User: A methionine on one of the target's helices lies among the aromatic side chains of a designed minibinder. The target is a signal transduction histidine kinase from Thauera, possibly just one domain of it.

Target: MMQPPTTDTLDLDILKAVVGDEPEIVVDFLTDFRRVATTTLEALHAALQAGEVERIAGLAHRLKSNARMVGAMALGASSERLEDEAAQGRPIAQLKTSIEALAHELRTVAGEIDRLLA

Starting binder: DDEEEEDAAFIVRFALKVLKYYYRHGKNTAPNYTNLLNFLIYQLEDYDDSEETKRFVKEIEKELEKNKNDAKALEKLILKLIKFFKKKAKQ

Computed backbone of the complex, before any changes:
Amino acid sequence: MMQPPTTDTLDLDILKAVVGDEPEIVVDFLTDFRRVATTTLEALHAALQAGEVERIAGLAHRLKSNARMVGAMALGASSERLEDEAAQGRPIAQLKTSIEALAHELRTVAGEIDRLLA
Amino acid sequence: DDEEEEDAAFIVRFALKVLKYYYRHGKNTAPNYTNLLNFLIYQLEDYDDSEETKRFVKEIEKELEKNKNDAKALEKLILKLIKFFKKKAKQ
């Protein structure tokens, strides 16, 4: 049997461990996460254009924590890499590339959320 | 800073929603509160690794063990943890 390797995209077991299988709460929380993560990505783009490296690190830090909380572990890993790169003073071009990879992962998470809510 | 408060409020909103869910469904029990406490402790340590947070977590874990069968005490402990998280999110 072939299984797609998407468990790192959104692992709902983390949320269900505290709220059980209550679909209303899970839906509400995932919807809220999607909105917050999208807003954070917009702020990351703005901080990148302004060269605000410390702000990039802080935004990545918050997204990492929020992603891990909802079980979006691949997005959390991408956010951690961006946080670390910004904290290490890596070149802006590298931060841009990492933000683009993070944006791709967020689109993947958002697609999985949409599929679950359909 | 409203953006930082909004992001930190995400975990606070989660914790309050879970407490409300537990209360409404008769799940305001010591085992469920312990699950939520352990989850929130993990999230706090992942969010902030300052010495202040480490000492706070040690205190919370000690009170958790002391009160492990007392749902009312555990609920108060969750609210204390939420308050601390709100403080760290504003810093």

What surrounds that methionine?

Advisor: Target Met69 belongs to a hydrophobic patch with Val18, Phe29 and Phe33, bordered by charged residues such as Asp32 and Arg68. The binder covers it with its first two helices. Every structure and outcome here is computed, with no affinity measurement behind it. Each candidate is compared with the template, the best binder so far.

User: Binder Phe10 nestles against target Phe29, Asp32, Phe33, Asn66, Met69 and Val70, while binder Asp46 pairs with target Arg68. What does Phe10Tyr + Asp46Gly do?

Advisor: It is predicted to weaken binding. Tyr10 hydrogen-bonds to the target backbone at Phe29 and Phe33 but leaves Val70, and Gly46 forfeits the salt bridge. Burying a hydroxyl may be costly, as may putting flexible glycine in a helix.

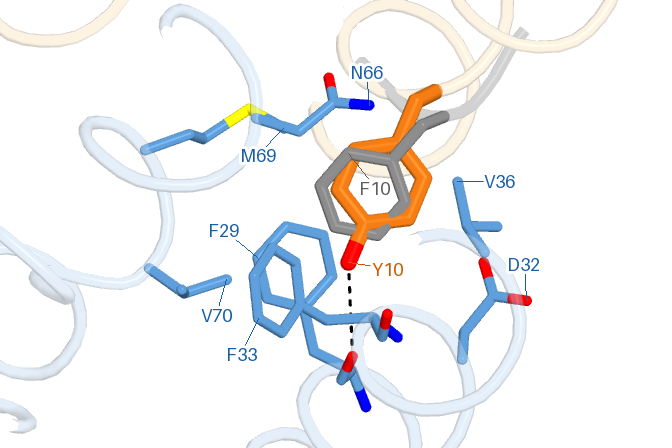
Phe10Tyr near target Phe29, Phe33 and Val70, with the old side chain gray, the new one orange and target residues blue. The close-ups each come from a single predicted structure, whose polar contacts are dashed; a bond that most other predictions lack is treated as absent in the text.

User: And Phe14Ala + Phe39Lys? Binder Phe14 touches target Leu15, Val18, Val19, Phe29 and Met69; binder Phe39 touches Val18 and Met69.

Advisor: The modelled interface deteriorates sharply. Ala14 reaches only Phe29 and Met69, while Lys39 leaves Met69 and hydrogen-bonds to the target's Ala17 backbone. Removing both rings probably leaves the hydrophobic patch poorly covered.

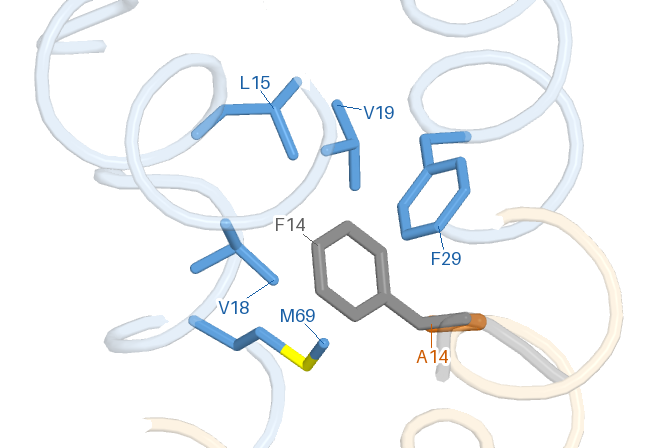
Phe14Ala with target Leu15, Val18, Val19, Phe29 and Met69.

User: Binder Lys17 forms a salt bridge with target Asp28, and binder Gln43 rests on Met69. How does Lys17Arg + Gln43His fare?

Advisor: This pair is expected to enhance affinity, and it becomes the template. Arg17 lies against target Asp32 and moves the salt bridge there, while His43 touches Arg68 as well as Met69. Arginine's broad charged tip and histidine's flat ring may both fit more snugly, although binder Phe14 slips off Met69.

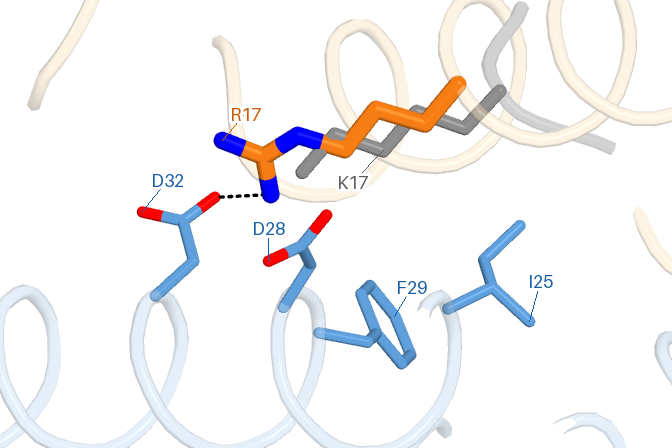
Lys17Arg beside target Asp28 and Asp32.

User: What about Phe14Val + Arg17Val, replacing the ring on target Leu15, Val18, Val19 and Phe29 and the partner of Asp32?

Advisor: A large loss of affinity is expected. Val14 retains only Phe29, and Val17 meets target Ile25 and Phe29 with no charge to offer Asp32. Valine seems too short for either role, and it also favors helices less.

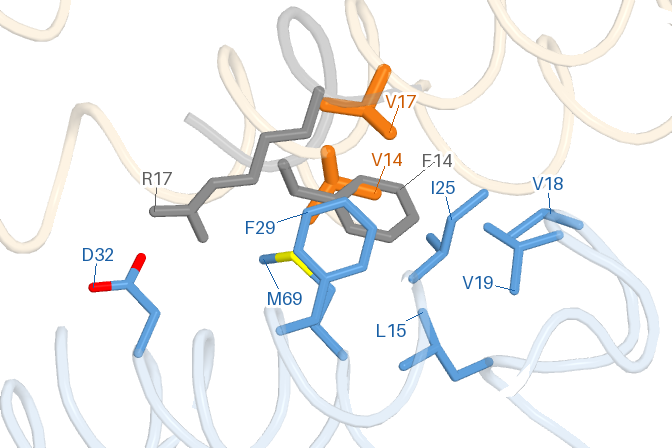
Phe14Val + Arg17Val with target Leu15, Val19, Phe29 and Asp32.

User: Binder Val18 leans on target Ile25, and binder Asn35 hydrogen-bonds to the backbone of target Ala17. What happens with Val18Ala + Asn35Arg?

Advisor: Binding is predicted to strengthen, so both substitutions are kept. Neither new side chain makes much contact, but binder Phe14 regains Met69 and Arg17 gains Phe29, while binder Phe10 loses Phe29 and Tyr21 loses Glu22. The small, helix-friendly alanine may let its neighbors settle, though the contacts give no clear explanation.

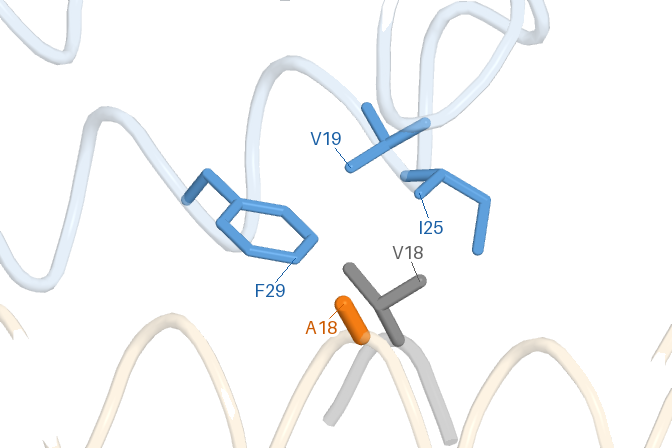
Val18Ala near target Val19, Ile25 and Phe29.

User: Binder Phe10 now sits among target Asp32, Phe33, Val36, Asn66, Met69 and Val70, and Asp46 still pairs with Arg68. Where does Phe10Leu + Asp46Tyr lead?

Advisor: It is predicted to be very damaging. Leu10 picks up Phe29 but misses Val36 and Val70. Tyr46 lies along target Lys64, Ser65 and Arg68, replacing the salt bridge with a hydrogen bond. A less completely filled pocket, the lost charge pair, or both could be responsible.

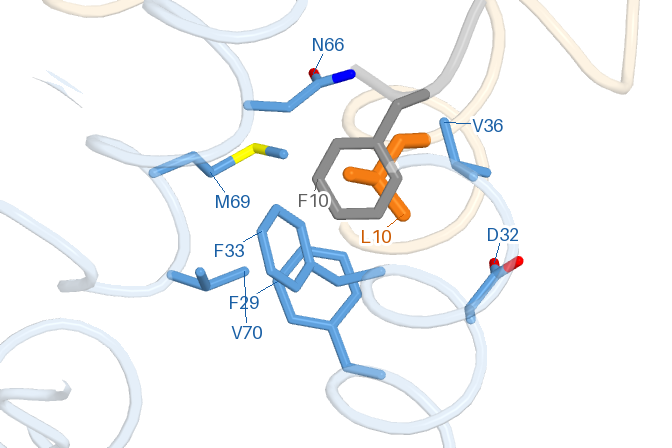
Phe10Leu with target Phe29, Phe33, Val36 and Val70.

User: Binder Arg13 pairs with target Asp32, though it also lies near the like charge of target Arg35. What if it changes along with the pocket residue, in Phe10Tyr + Arg13Ser?

Advisor: Predicted binding weakens greatly. The binder shifts position, Tyr10 holds only Asn66 and Met69, and Ser13 finds no lasting partner. Any relief from charge repulsion apparently fails to repay the lost salt bridge and packing.

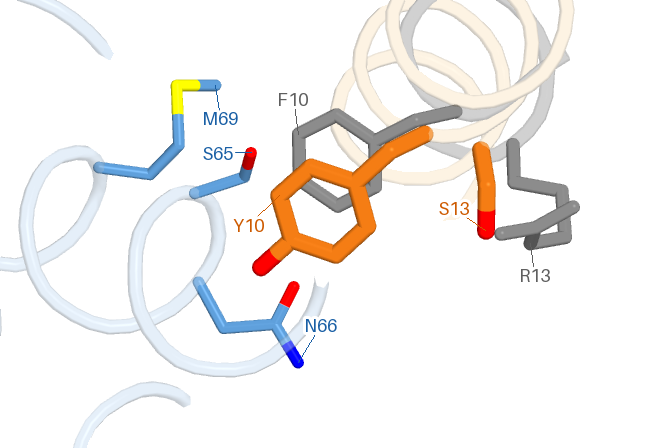
Phe10Tyr + Arg13Ser near target Ser65, Asn66 and Met69, with the old binder laid onto the new pose.

User: Binder Arg17 now bridges target Asp28 and Asp32 and touches Phe29, while the binder's Arg35 grazes Ala17. What is the outlook for Arg17Tyr + Arg35His?

Advisor: The pair is expected to reduce affinity substantially. Tyr17 touches only target Ile25, and His35 stays peripheral. The likelier cause is the loss of a positive charge between two aspartates, echoing the valine at position 17.

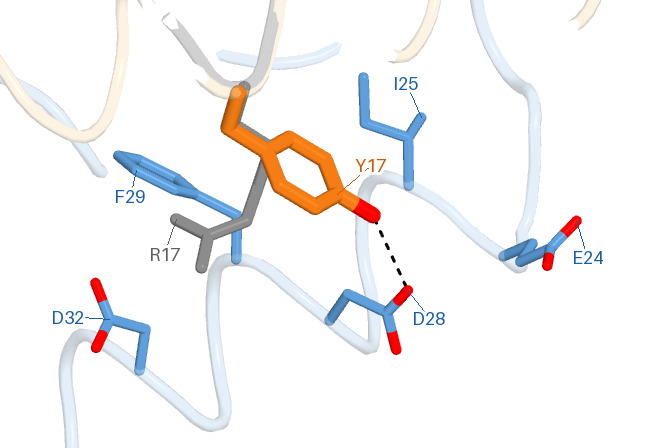
Arg17Tyr with target Ile25, Asp28, Phe29 and Asp32.

User: Take Phe14Tyr + Arg35Thr. The binder's ring currently meets target Leu15, Val19, Phe29 and Met69, and its arginine only brushes Ala17.

Advisor: These are predicted to be tolerated, with no real gain, so the template stands. Tyr14 keeps Leu15, Phe29 and Met69, and Thr35 hardly reaches the target. Set beside alanine and valine, this suggests that a large ring matters at position 14.

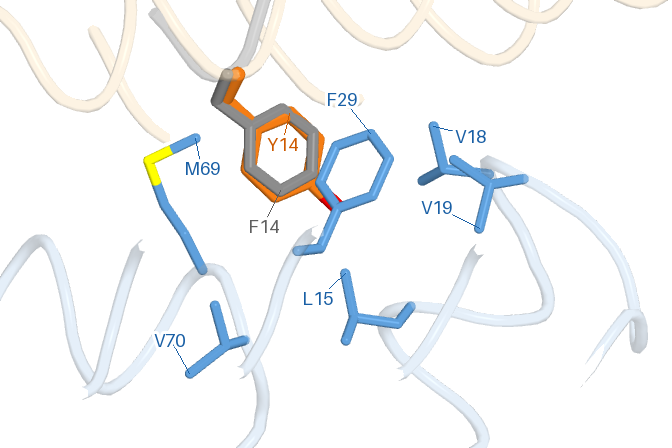
Phe14Tyr with target Leu15, Val19, Phe29 and Met69.

User: Binder Lys27, in a loop, just skims target Glu22, and Phe39 covers target Val18 and Met69. How about Lys27Glu + Phe39Lys?

Advisor: Here the modelled interface deteriorates badly. Glu27 has no stable contact, Lys39 loses Met69, and the binder's Asp46 salt bridge to Arg68 disappears. Glutamate may be repelled by Glu22, and lysine again looks ill suited to the hydrophobic patch.

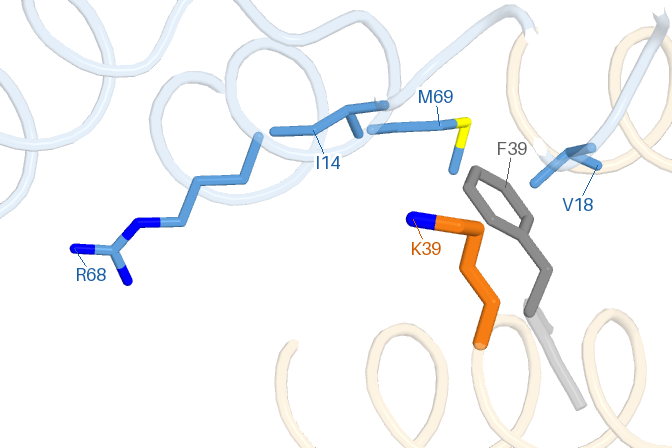
Phe39Lys near target Val18, Arg68 and Met69.

User: Binder Tyr47 rests on target His61 and makes a backbone hydrogen bond with it; binder Arg35 remains at the fringe by Ala17. What comes of Arg35Phe + Tyr47Asn?

Advisor: Affinity is expected to fall steeply. Phe35 gains packing against target Ala17 and Val18, but Asn47 scarcely reaches His61 or Ser65. Since threonine passes at position 35, losing the tyrosine is the main suspect, though the bulky Phe35 could contribute.

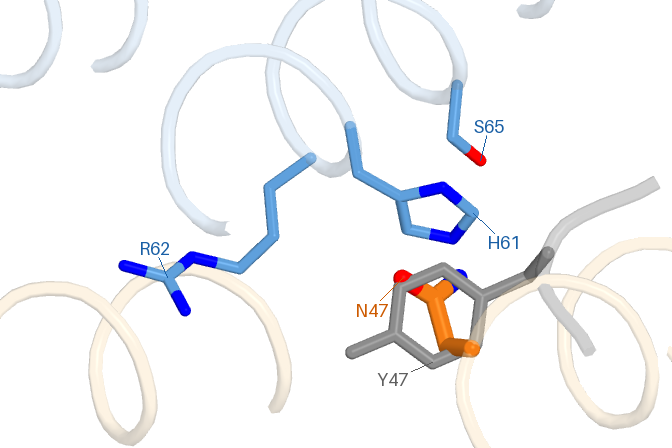
Tyr47Asn beside target His61, Arg62 and Ser65.

User: Consider Phe10Tyr + Arg13Asn, altering the ring beside target Phe33 and Val70 and the arginine paired with Asp32.

Advisor: That is predicted to weaken binding severely. The binder moves, Tyr10 keeps only Val36, Asn66 and Met69, and Asn13 has no consistent contact. Both candidates lacking Arg13 shift, unlike the earlier Tyr10 candidate that retains it, so this arginine may help hold the helix in register.

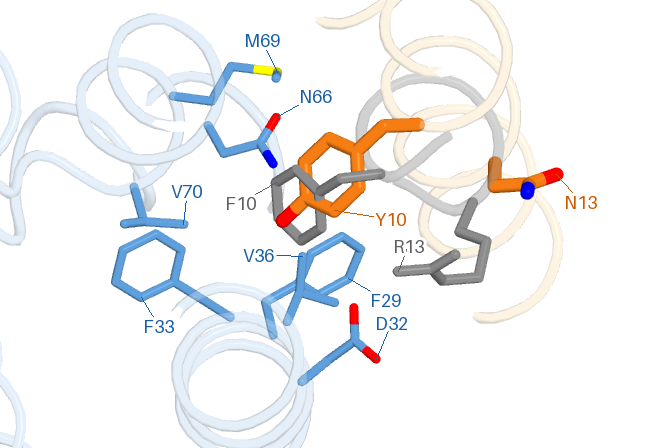
Phe10Tyr + Arg13Asn with target Asp32, Phe33, Val36 and Met69.

User: Binder Ile11 touches Met69, and Lys27 is only just within reach of target Glu22. What does Ile11Met + Lys27Arg bring?

Advisor: The pair is predicted to be advantageous and enters the template. Met11 stays on Met69, Arg27 forms a salt bridge with Glu22, and binder Tyr47 adds contact with Ser65. Arginine's longer reach plausibly helps, though flexible methionine may also fit better.

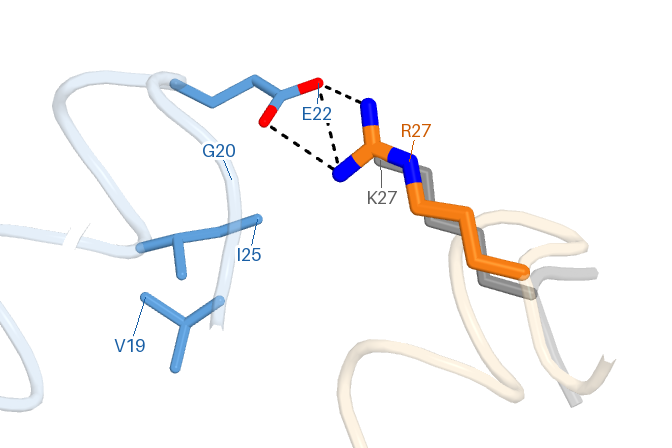
Lys27Arg beside target Glu22 and Ile25.

User: Binder His25 lies against target Ile25, whereas binder Lys90 has no regular contact. What about His25Arg + Lys90Ala?

Advisor: Predicted affinity is essentially unchanged, and neither is adopted. Arg25 trades Ile25 for salt bridges with target Glu22 and Glu24, while Ala90 stays off the interface. Exposed charge pairs may barely repay the water they displace.

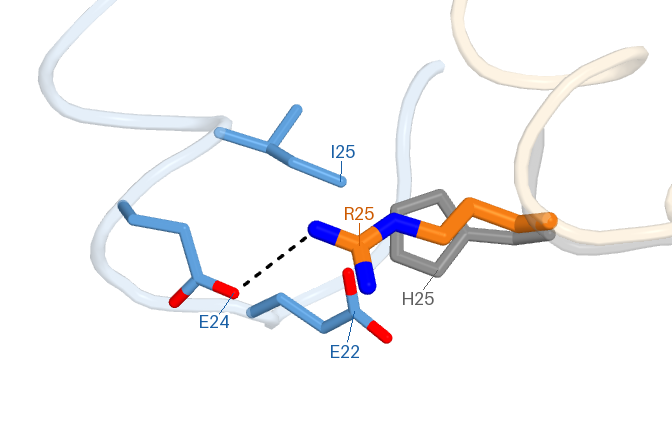
His25Arg near target Glu22, Glu24 and Ile25.

User: And His25Arg + Ile82Ala, changing that same neighbor of target Ile25 along with a binder residue away from the interface?

Advisor: Again the modelled interface holds level, and the template stays. Arg25 keeps Ile25 this time and pairs with Glu22, while Ala82 makes no lasting contact. An extra positive charge here seems to add little, perhaps because binder Arg27 already serves Glu22.

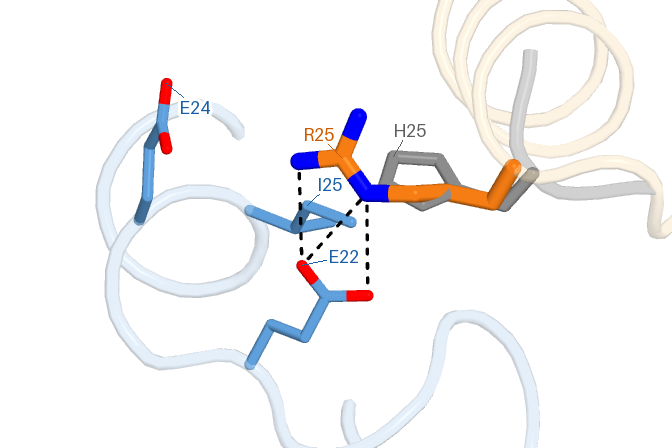
His25Arg with target Glu22, Glu24 and Ile25.

User: Binder Phe10 occupies its pocket by target Phe33 and Val70, and His43 lies on Arg68 and Met69. What does Phe10His + His43Phe do?

Advisor: It is predicted to be highly damaging. No reliable bound arrangement emerges, so new contacts cannot be described. Histidine may be too small and polar for the pocket, but Phe43 could share the blame.

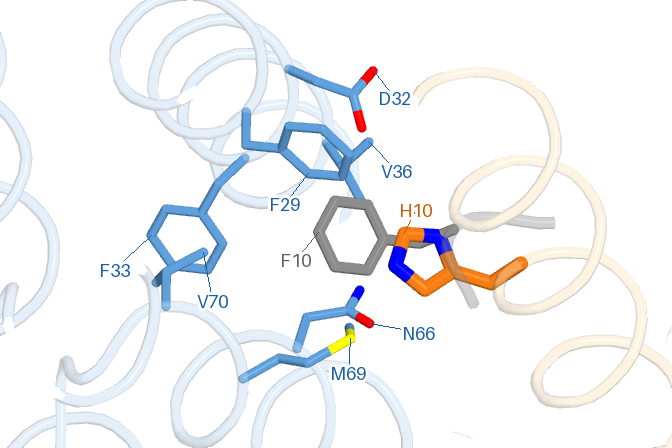
Phe10His with target Phe33, Val36, Met69 and Val70.

User: Which design comes out best overall?

Advisor: The template carrying Ile11Met + Lys17Arg + Val18Ala + Lys27Arg + Asn35Arg + Gln43His. It is predicted to bind far better than the start, with a confidently modelled interface.

Final binder: DDEEEEDAAFMVRFALRALKYYYRHGRNTAPNYTRLLNFLIYHLEDYDDSEETKRFVKEIEKELEKNKNDAKALEKLILKLIKFFKKKAKQ

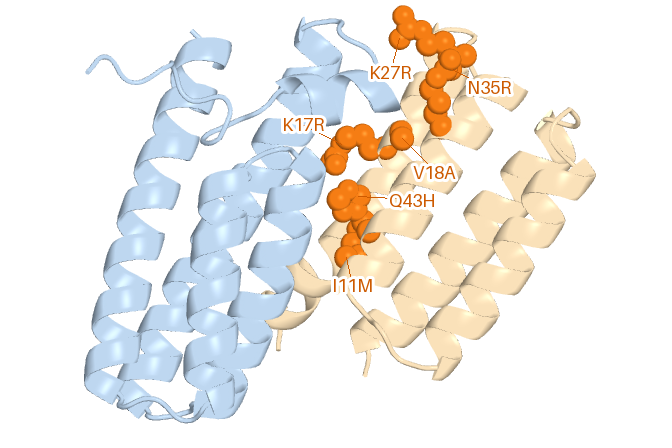
The final complex, with the target pale blue, the binder pale orange and side chains that differ from the start as orange spheres.

User: So what does this target want from a binder?

Advisor: The predictions favor an aromatic core on the patch around target Met69: phenylalanine at binder positions 10 and 39, and phenylalanine or tyrosine at 14, with Met11 and His43 alongside. Around it, they favor matched charges, with binder Arg13 and Arg17 facing the target's Asp32 and Asp28, Arg27 facing Glu22, and Asp46 facing Arg68. Binder Tyr47 covers the edge at target His61. A small residue suits binder position 18, while arginine at 25 adds nothing evident.

They disfavor replacing Phe10, shrinking residue 14 or 47, putting lysine at 39 or an acid at 27, and removing the charges at 13, 17 or 46. Because the substitutions come in pairs, each single-position preference remains an inference.